# Designing a minibinder for a DUF86 domain-containing protein

The target is a DUF86 domain-containing protein, possibly a single domain of it.

Target sequence: MIESDAIRLRHMLDAAQRAMSFAARRSREDLDKDEMLTLSLVKCIEIIGEAATKVSDECQKTNPGIPWDDIIGMRNRLIHAYFDINRDIVWSTITEDLPSLVAELKAVLPDESEQQT

The starting design is a helical minibinder of 91 residues.

Starting sequence: SSRRFTEAEIRERRRLFERIYRDALENARRRGIRLSGELRRLIEELVELAAQVAFSAMGLRFLWGVVTDGEEEEAEELAREHIARARRLRQ

In silico complex, binder last:
Amino acid sequence: MIESDAIRLRHMLDAAQRAMSFAARRSREDLDKDEMLTLSLVKCIEIIGEAATKVSDECQKTNPGIPWDDIIGMRNRLIHAYFDINRDIVWSTITEDLPSLVAELKAVLPDESEQQT
Amino acid sequence: SSRRFTEAEIRERRRLFERIYRDALENARRRGIRLSGELRRLIEELVELAAQVAFSAMGLRFLWGVVTDGEEEEAEELAREHIARARRLRQ
Repeated sequence: MIESDAIRLRHMLDAAQRAMSFAARRSREDLDKDEMLTLSLVKCIEIIGEAATKVSDECQKTNPGIPWDDIIGMRNRLIHAYFDINRDIVWSTITEDLPSLVAELKAVLPDESEQQT
Repeated sequence: SSRRFTEAEIRERRRLFERIYRDALENARRRGIRLSGELRRLIEELVELAAQVAFSAMGLRFLWGVVTDGEEEEAEELAREHIARARRLRQ
């Protein structure tokens, strides 16, 4: 895996973990009352998708367990639907889809070994 | 070479995708959106096919974003593209 791909995968992982942290101890209903939370979650999804667009084709083909097209498509949809954000989809993406994405990204990235050198 | 899912994995994936579909129907009902018979048929085909292959639940949610925006023609086109992708993954 080339260094630029590892950087992009790390950006995806960090943004996904940040989104999950922002949503921790919160509820779907909080998105109706807290615009800063909602926009922060949307921004995290946007960061994930943008980083995904910059991962090489070879890396994407090598890691088919990561849903590249869907990640990028979700980002593109959220940007175009800025005036009418579907909070149900934002919430379910964060709470139901990101945990498995984090697991896939951790499996690809060298994390504990890299940090201990 | 792609890994095939076990029967137990397919059942679990089918339950997940069916739940996403039901939740999306409820969301559409709350927003006053009625799905055409053709769009319903395409999505039900996609749910069944996607459970058998490495198709992401996020892909189904992406489609629901288009559906809940009320863009029926775009939603049908995307559903057909998703079905084609799932068929390629099966082959």

Every structure here is computed, and the effect of each edit is inferred from those models rather than measured.

The binder lies against a largely helical, acid-rich surface. On its helix 3, M58 rests on target D70, I71 and D97, F62 covers target G73 and M74, and R61 forms salt bridges with target E96 and D97. On helix 1, R19, R30 and R31 pair with target E96, D88 and D84, respectively. Binder D69 and E74 meet target R77, while binder R85 reaches target D70.

Each mutant is built on, and compared with, the best design so far, called the current lead. Edited positions always belong to the binder.

## Helices 1 and 3

Problem: Can I order G59->D + R61->E without expecting to lose binding?

Solution: No, predicted binding drops sharply, and the mutant finds no reliable placement. In the lead, the G59 backbone hydrogen-bonds to target D70, and R61 engages target S92, E96 and D97. Both edits put acids beside acids, so repulsion is plausible, though their effects cannot be separated.

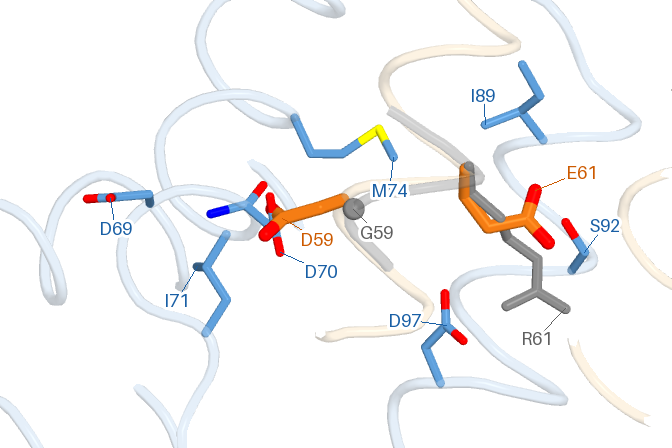
G59->D + R61->E overlaid on the lead's pose near target D70, S92 and D97, with old side chains gray, new ones orange and target residues blue. These views use one predicted model apiece and draw its polar contacts as dashes; some don't hold up in repeat predictions, and the text doesn't count them.

Problem: Weaker or stronger in the prediction: the binder with E18->R?

Solution: Much stronger, and this mutant becomes the current lead. Neither residue at this helix 1 position keeps a steady hold on the target, so contacts do not explain the gain. A more positive binder may suit the acidic surface, or the helix itself may benefit.

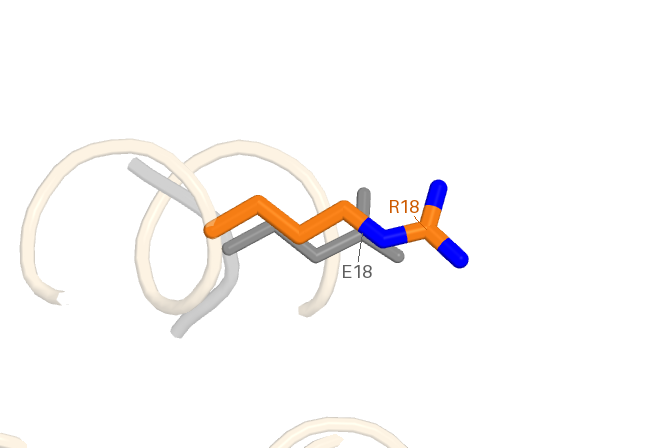
E18->R, with no target residue near enough to draw.

Problem: How is L16->E + M58->L + R61->W predicted to fare against the current lead?

Solution: Far worse, with no dependable docking. L16 only grazes target E96, and glutamate would bring like charge there. Leucine is branched where M58 is slender, and tryptophan cannot reproduce the salt bridges of R61. Any of these could contribute.

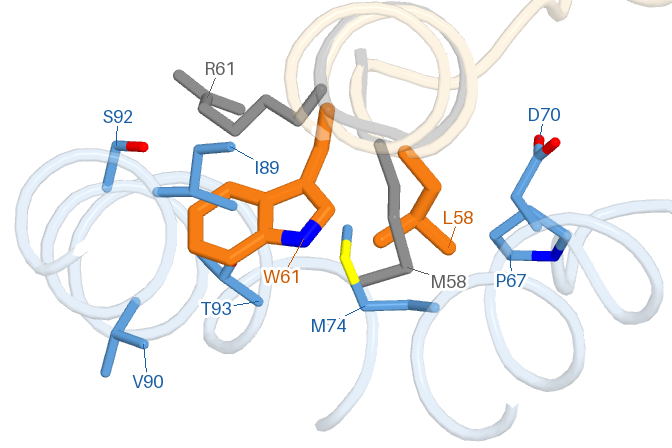
M58->L and R61->W overlaid on the lead's pose near target D70, M74, I89 and S92.

Problem: Can I order G59->E and expect to keep binding?

Solution: No, modelled binding falls steeply, and the binder's position becomes uncertain. In the current lead, G59 on helix 3 only brushes target D70. Glutamate adds both bulk and negative charge beside that aspartate, and either could be the trouble.

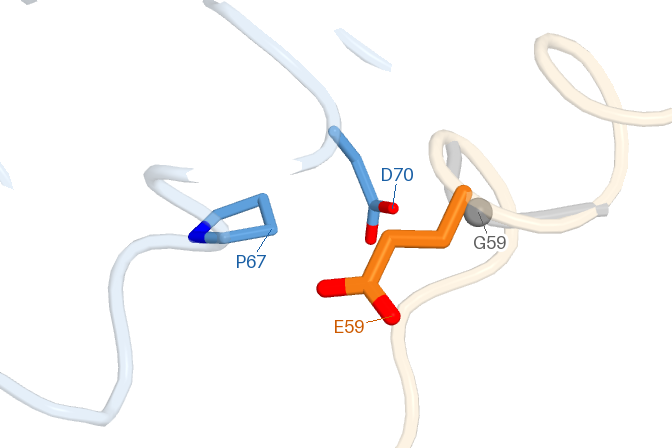
G59->E overlaid on the lead's pose beside target P67 and D70.

Problem: Is the binder with F62->K predicted to be weaker or stronger?

Solution: Much weaker, with no trustworthy pose. The F62 ring lies over target G73 and M74. Glycine leaves an open patch that a broad, flat group can cover, and the narrow lysine probably does this poorly.

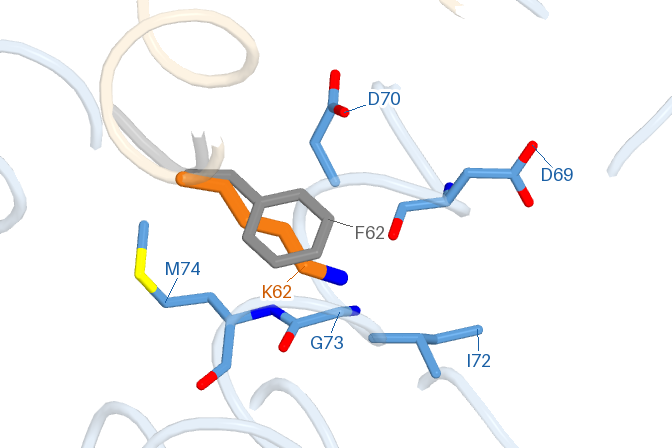
F62->K overlaid on the lead's pose near target D70, G73 and M74.

## Around target D70 and the D84–D97 stretch

Problem: How does N27->L + G65->Q + R85->F compare with the current lead in the model?

Solution: It fares far worse and has no settled placement. In the lead, N27 hydrogen-bonds to target N86 and D88, and R85 pairs with target D70, bonds that nonpolar side chains cannot make. Glutamine may also crowd the spot where G65 skims target R77 and I89. No single edit can be blamed.

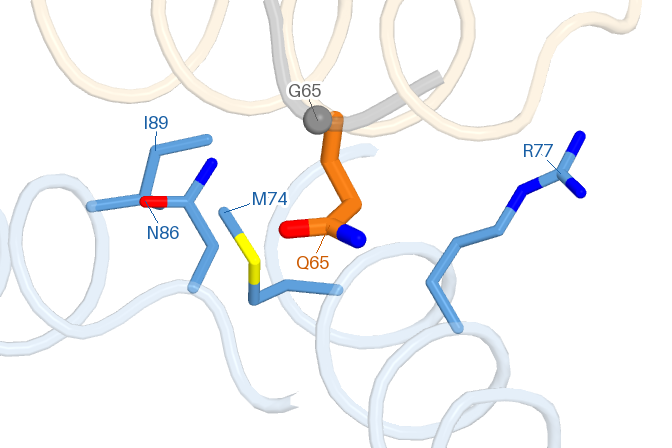
G65->Q among target M74, R77, N86 and I89.

Problem: Going by the prediction, is G59->K safe to order?

Solution: No, binding is expected to fall a long way, and no convincing complex forms. Lysine might have paired with target D70, which G59 lightly touches. Since both charges do badly here, lack of room for a side chain is the likelier explanation.

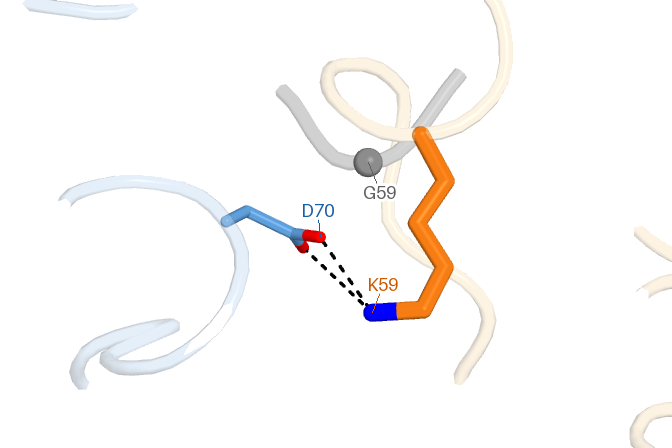
G59->K beside target D70.

Problem: Weaker or stronger, as modelled: the binder with R31->K + R61->Q?

Solution: Far weaker, and the docking is unresolved. In the lead, R31 pairs with target D84 and leans on target N86. Lysine keeps that charge with less reach, while glutamine removes the charge R61 offers target E96 and D97. The latter looks more disruptive, but it is not tested alone.

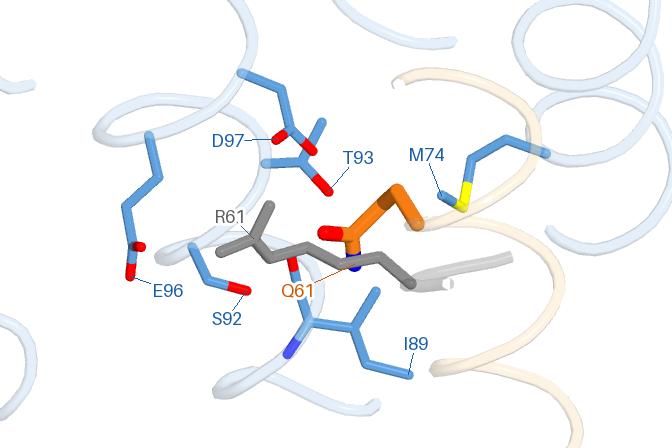
R61->Q overlaid on the lead's pose near target S92, E96 and D97.

Problem: Briefly, what is the predicted result of L16->T + G59->Y?

Solution: It does far worse than the current lead, without a reliable pose. Threonine replaces a leucine at the fringe of target E96, and tyrosine puts a large ring beside target D70. Crowding at position 59 would fit the earlier mutants, although threonine may also weaken helix 1.

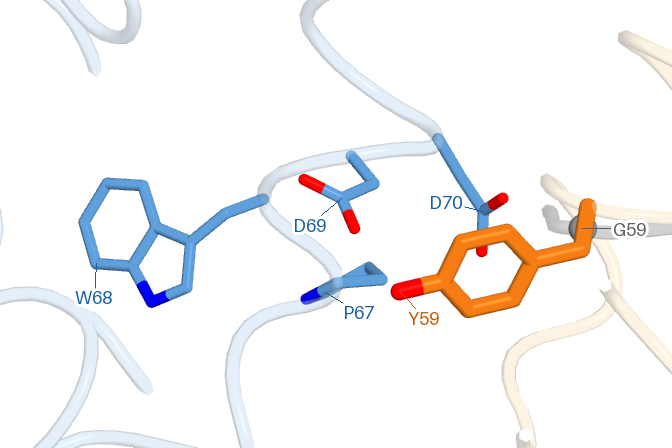
G59->Y overlaid on the lead's pose near target P67, W68, D69 and D70.

Problem: Can I order E38->R + F62->R + H82->F without expecting weaker binding?

Solution: Yes, predicted binding improves, and all three edits join the current lead. R62 gives up the phenylalanine's contact with target M74 but still covers G73 and adds a salt bridge to D70. Its flat, charged tip may combine packing and pairing in a way lysine cannot. Position 38 on helix 2 has no steady target contact before or after, and position 82 on helix 4 still just skims target D70. Credit belongs to the set.

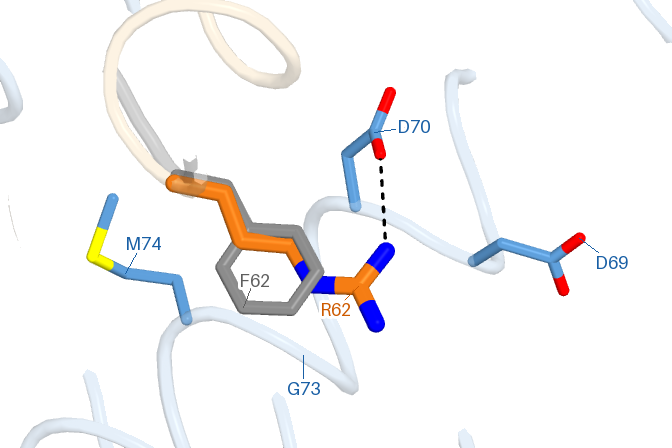
F62->R with target D69, D70, G73 and M74.

## Target R77 and the neighboring loop

Problem: Does the model make the binder with V66->W + D69->Q weaker or stronger?

Solution: Much weaker. W66 rests on target R77, as valine does. Q69 also lies against R77 and hydrogen-bonds to the backbone of target D84, but the aspartate's salt bridge to R77 is gone. Binder E74 loses its bridge to R77 too, and binder N27 stops packing against target D88. A new hydrogen bond from binder S56 to target D70 apparently cannot compensate.

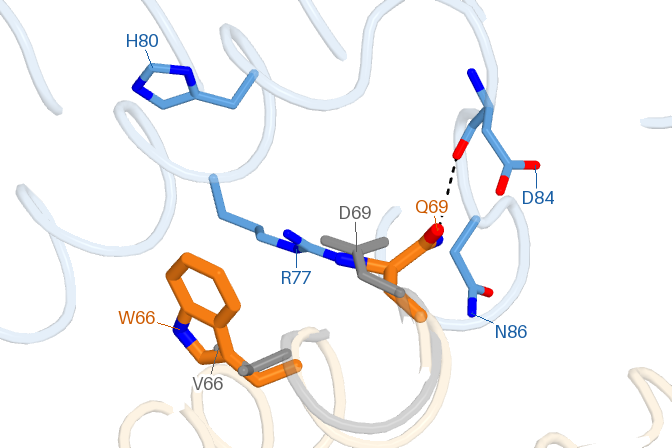
V66->W + D69->Q near target R77, H80, D84 and N86.

Problem: In short, how is L16->F + R31->E expected to fare against the current lead?

Solution: Far worse. F16 makes fuller contact with target E96, but E31 loses the arginine's salt bridge to target D84 and has no steady partner. Binder N27 and W64 also stop packing against target D88, and binder T68 loses its hydrogen bond to target N86. The charge reversal may loosen this whole edge, though it is not isolated.

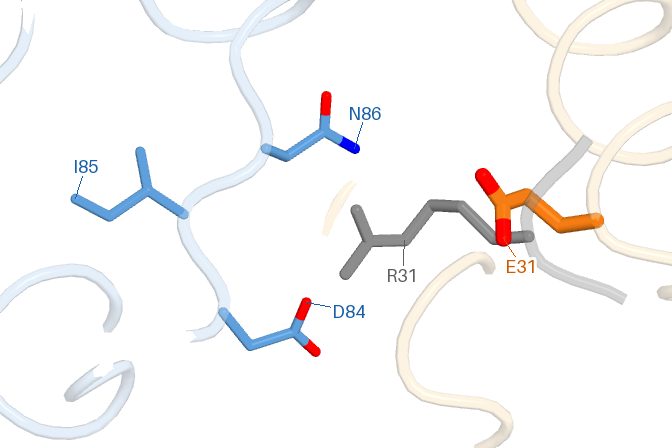
R31->E near target D84, I85 and N86.

## From target D70 across to D88

Problem: Can I order M58->F and expect binding to hold?

Solution: No, computed binding drops heavily, leaving no credible pose. M58 nestles against target D70, I71 and D97. Phenylalanine is also hydrophobic, so the likely issue is shape: a rigid ring cannot bend into place as methionine does.

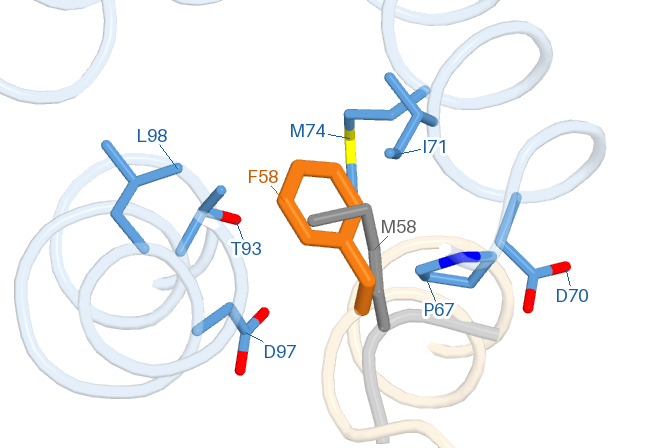
M58->F among target P67, D70, I71, M74 and D97.

Problem: Weaker or stronger, by prediction: the binder with W64->L?

Solution: Much weaker. In the lead, W64 on helix 3 lies against target D88 and I89. Leucine keeps no steady target contact, presumably because it is too short. The binder's G59 backbone gains a hydrogen bond to target D70, which does not offset the loss.

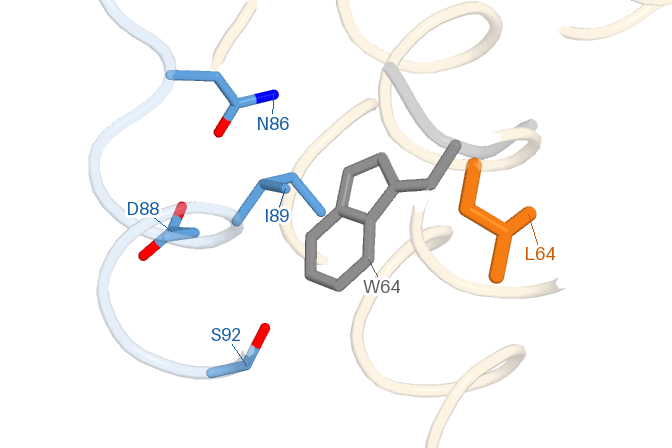
W64->L near target N86, D88, I89 and S92.

Problem: Could you sum up how N27->E fares in the model?

Solution: Far worse than the current lead. N27 hydrogen-bonds to target N86 and D88. Glutamate keeps the bond to N86 but sets negative charge next to D88, probably repelling it. The salt bridge between binder E74 and target R77 also disappears.

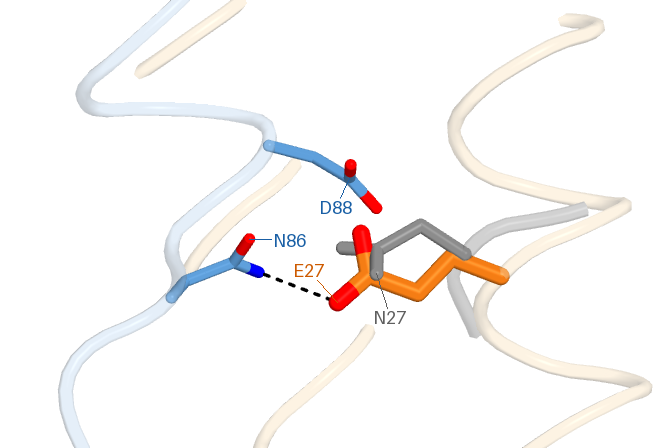
N27->E beside target N86 and D88.

## Helices 1, 3 and 4

Problem: Can I order A24->M + E81->R without a predicted loss of binding?

Solution: Yes, modelled binding improves, and the pair enters the current lead. Neither position 24 on helix 1 nor position 81 on helix 4 steadily touches the target, before or after, so contacts offer no explanation. Better internal packing or a more positive overall charge might contribute.

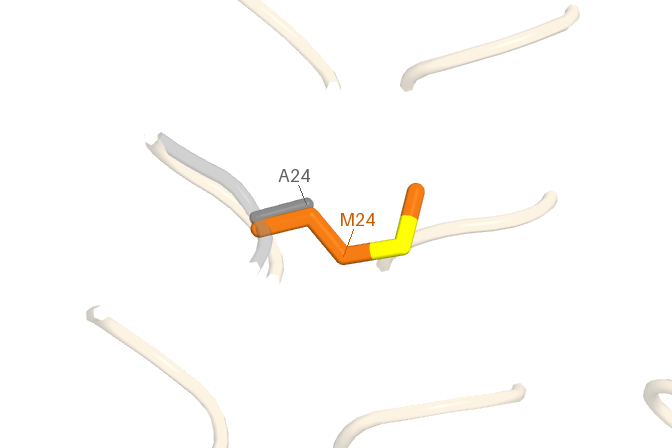
A24->M, with no target residue within drawing range.

Problem: Should I expect weaker or stronger binding from R19->K + G59->A + R62->K?

Solution: Far weaker in the prediction, with no clear docking. In the lead, R19 pairs with target E96, and R62 pairs with target D70 while covering G73. Lysines keep the charge but lack arginine's flat tip, and even alanine may crowd position 59. These possibilities cannot be told apart.

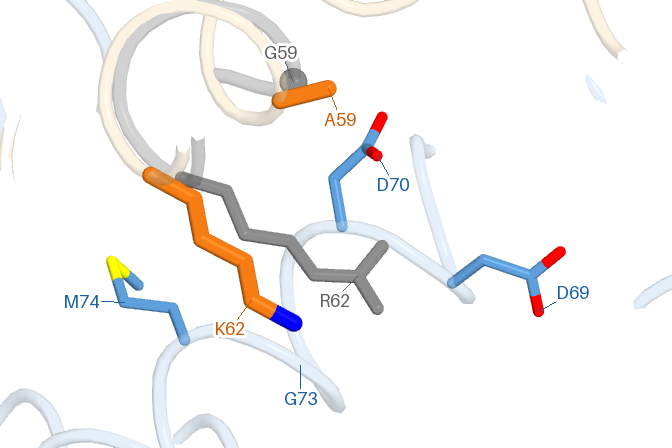
G59->A and R62->K near target D69, D70, G73 and M74.

## What the target wants from a binder

The best design carries E18->R + A24->M + E38->R + F62->R + E81->R + H82->F. Its interface is modelled with confidence, and its predicted binding is far better than that of the start.

Final sequence: SSRRFTEAEIRERRRLFRRIYRDMLENARRRGIRLSGRLRRLIEELVELAAQVAFSAMGLRRLWGVVTDGEEEEAEELARRFIARARRLRQ

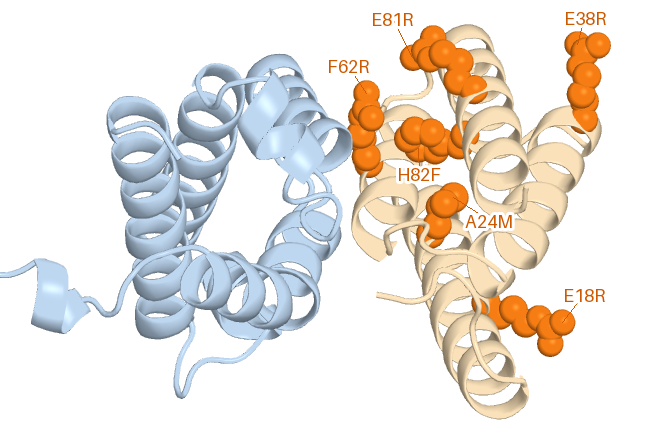
The whole final complex, with the target pale blue, the binder pale orange and side chains that differ from the start as orange spheres.

The predictions favor a closely fitted helix 3: flexible methionine at 58 against target I71, glycine at 59 beside target D70, and a large tryptophan at 64 reaching target D88 and I89. At 62, phenylalanine or arginine covers target G73, and arginine also pairs with target D70.

Around that core, the favored design matches charges. Binder R19 and R61 meet target E96, with R61 also reaching D97, while binder R30, R31 and R85 meet target D88, D84 and D70. Binder D69 and E74 supply acids for target R77, and neutral N27 hydrogen-bonds to target N86 and D88. Support for these charged positions comes from contacts and combined edits rather than single tests. Every improved mutant also trades a glutamate for arginine away from the contact surface, although only E18->R is tested alone.

The predictions argue against added bulk at 59, a rigid ring at 58, lysine at 62, a smaller side chain at 64 and an acid at 27. With less certainty, they also disfavor replacing R61, reversing the charge at 31 or giving up the salt bridges to target R77.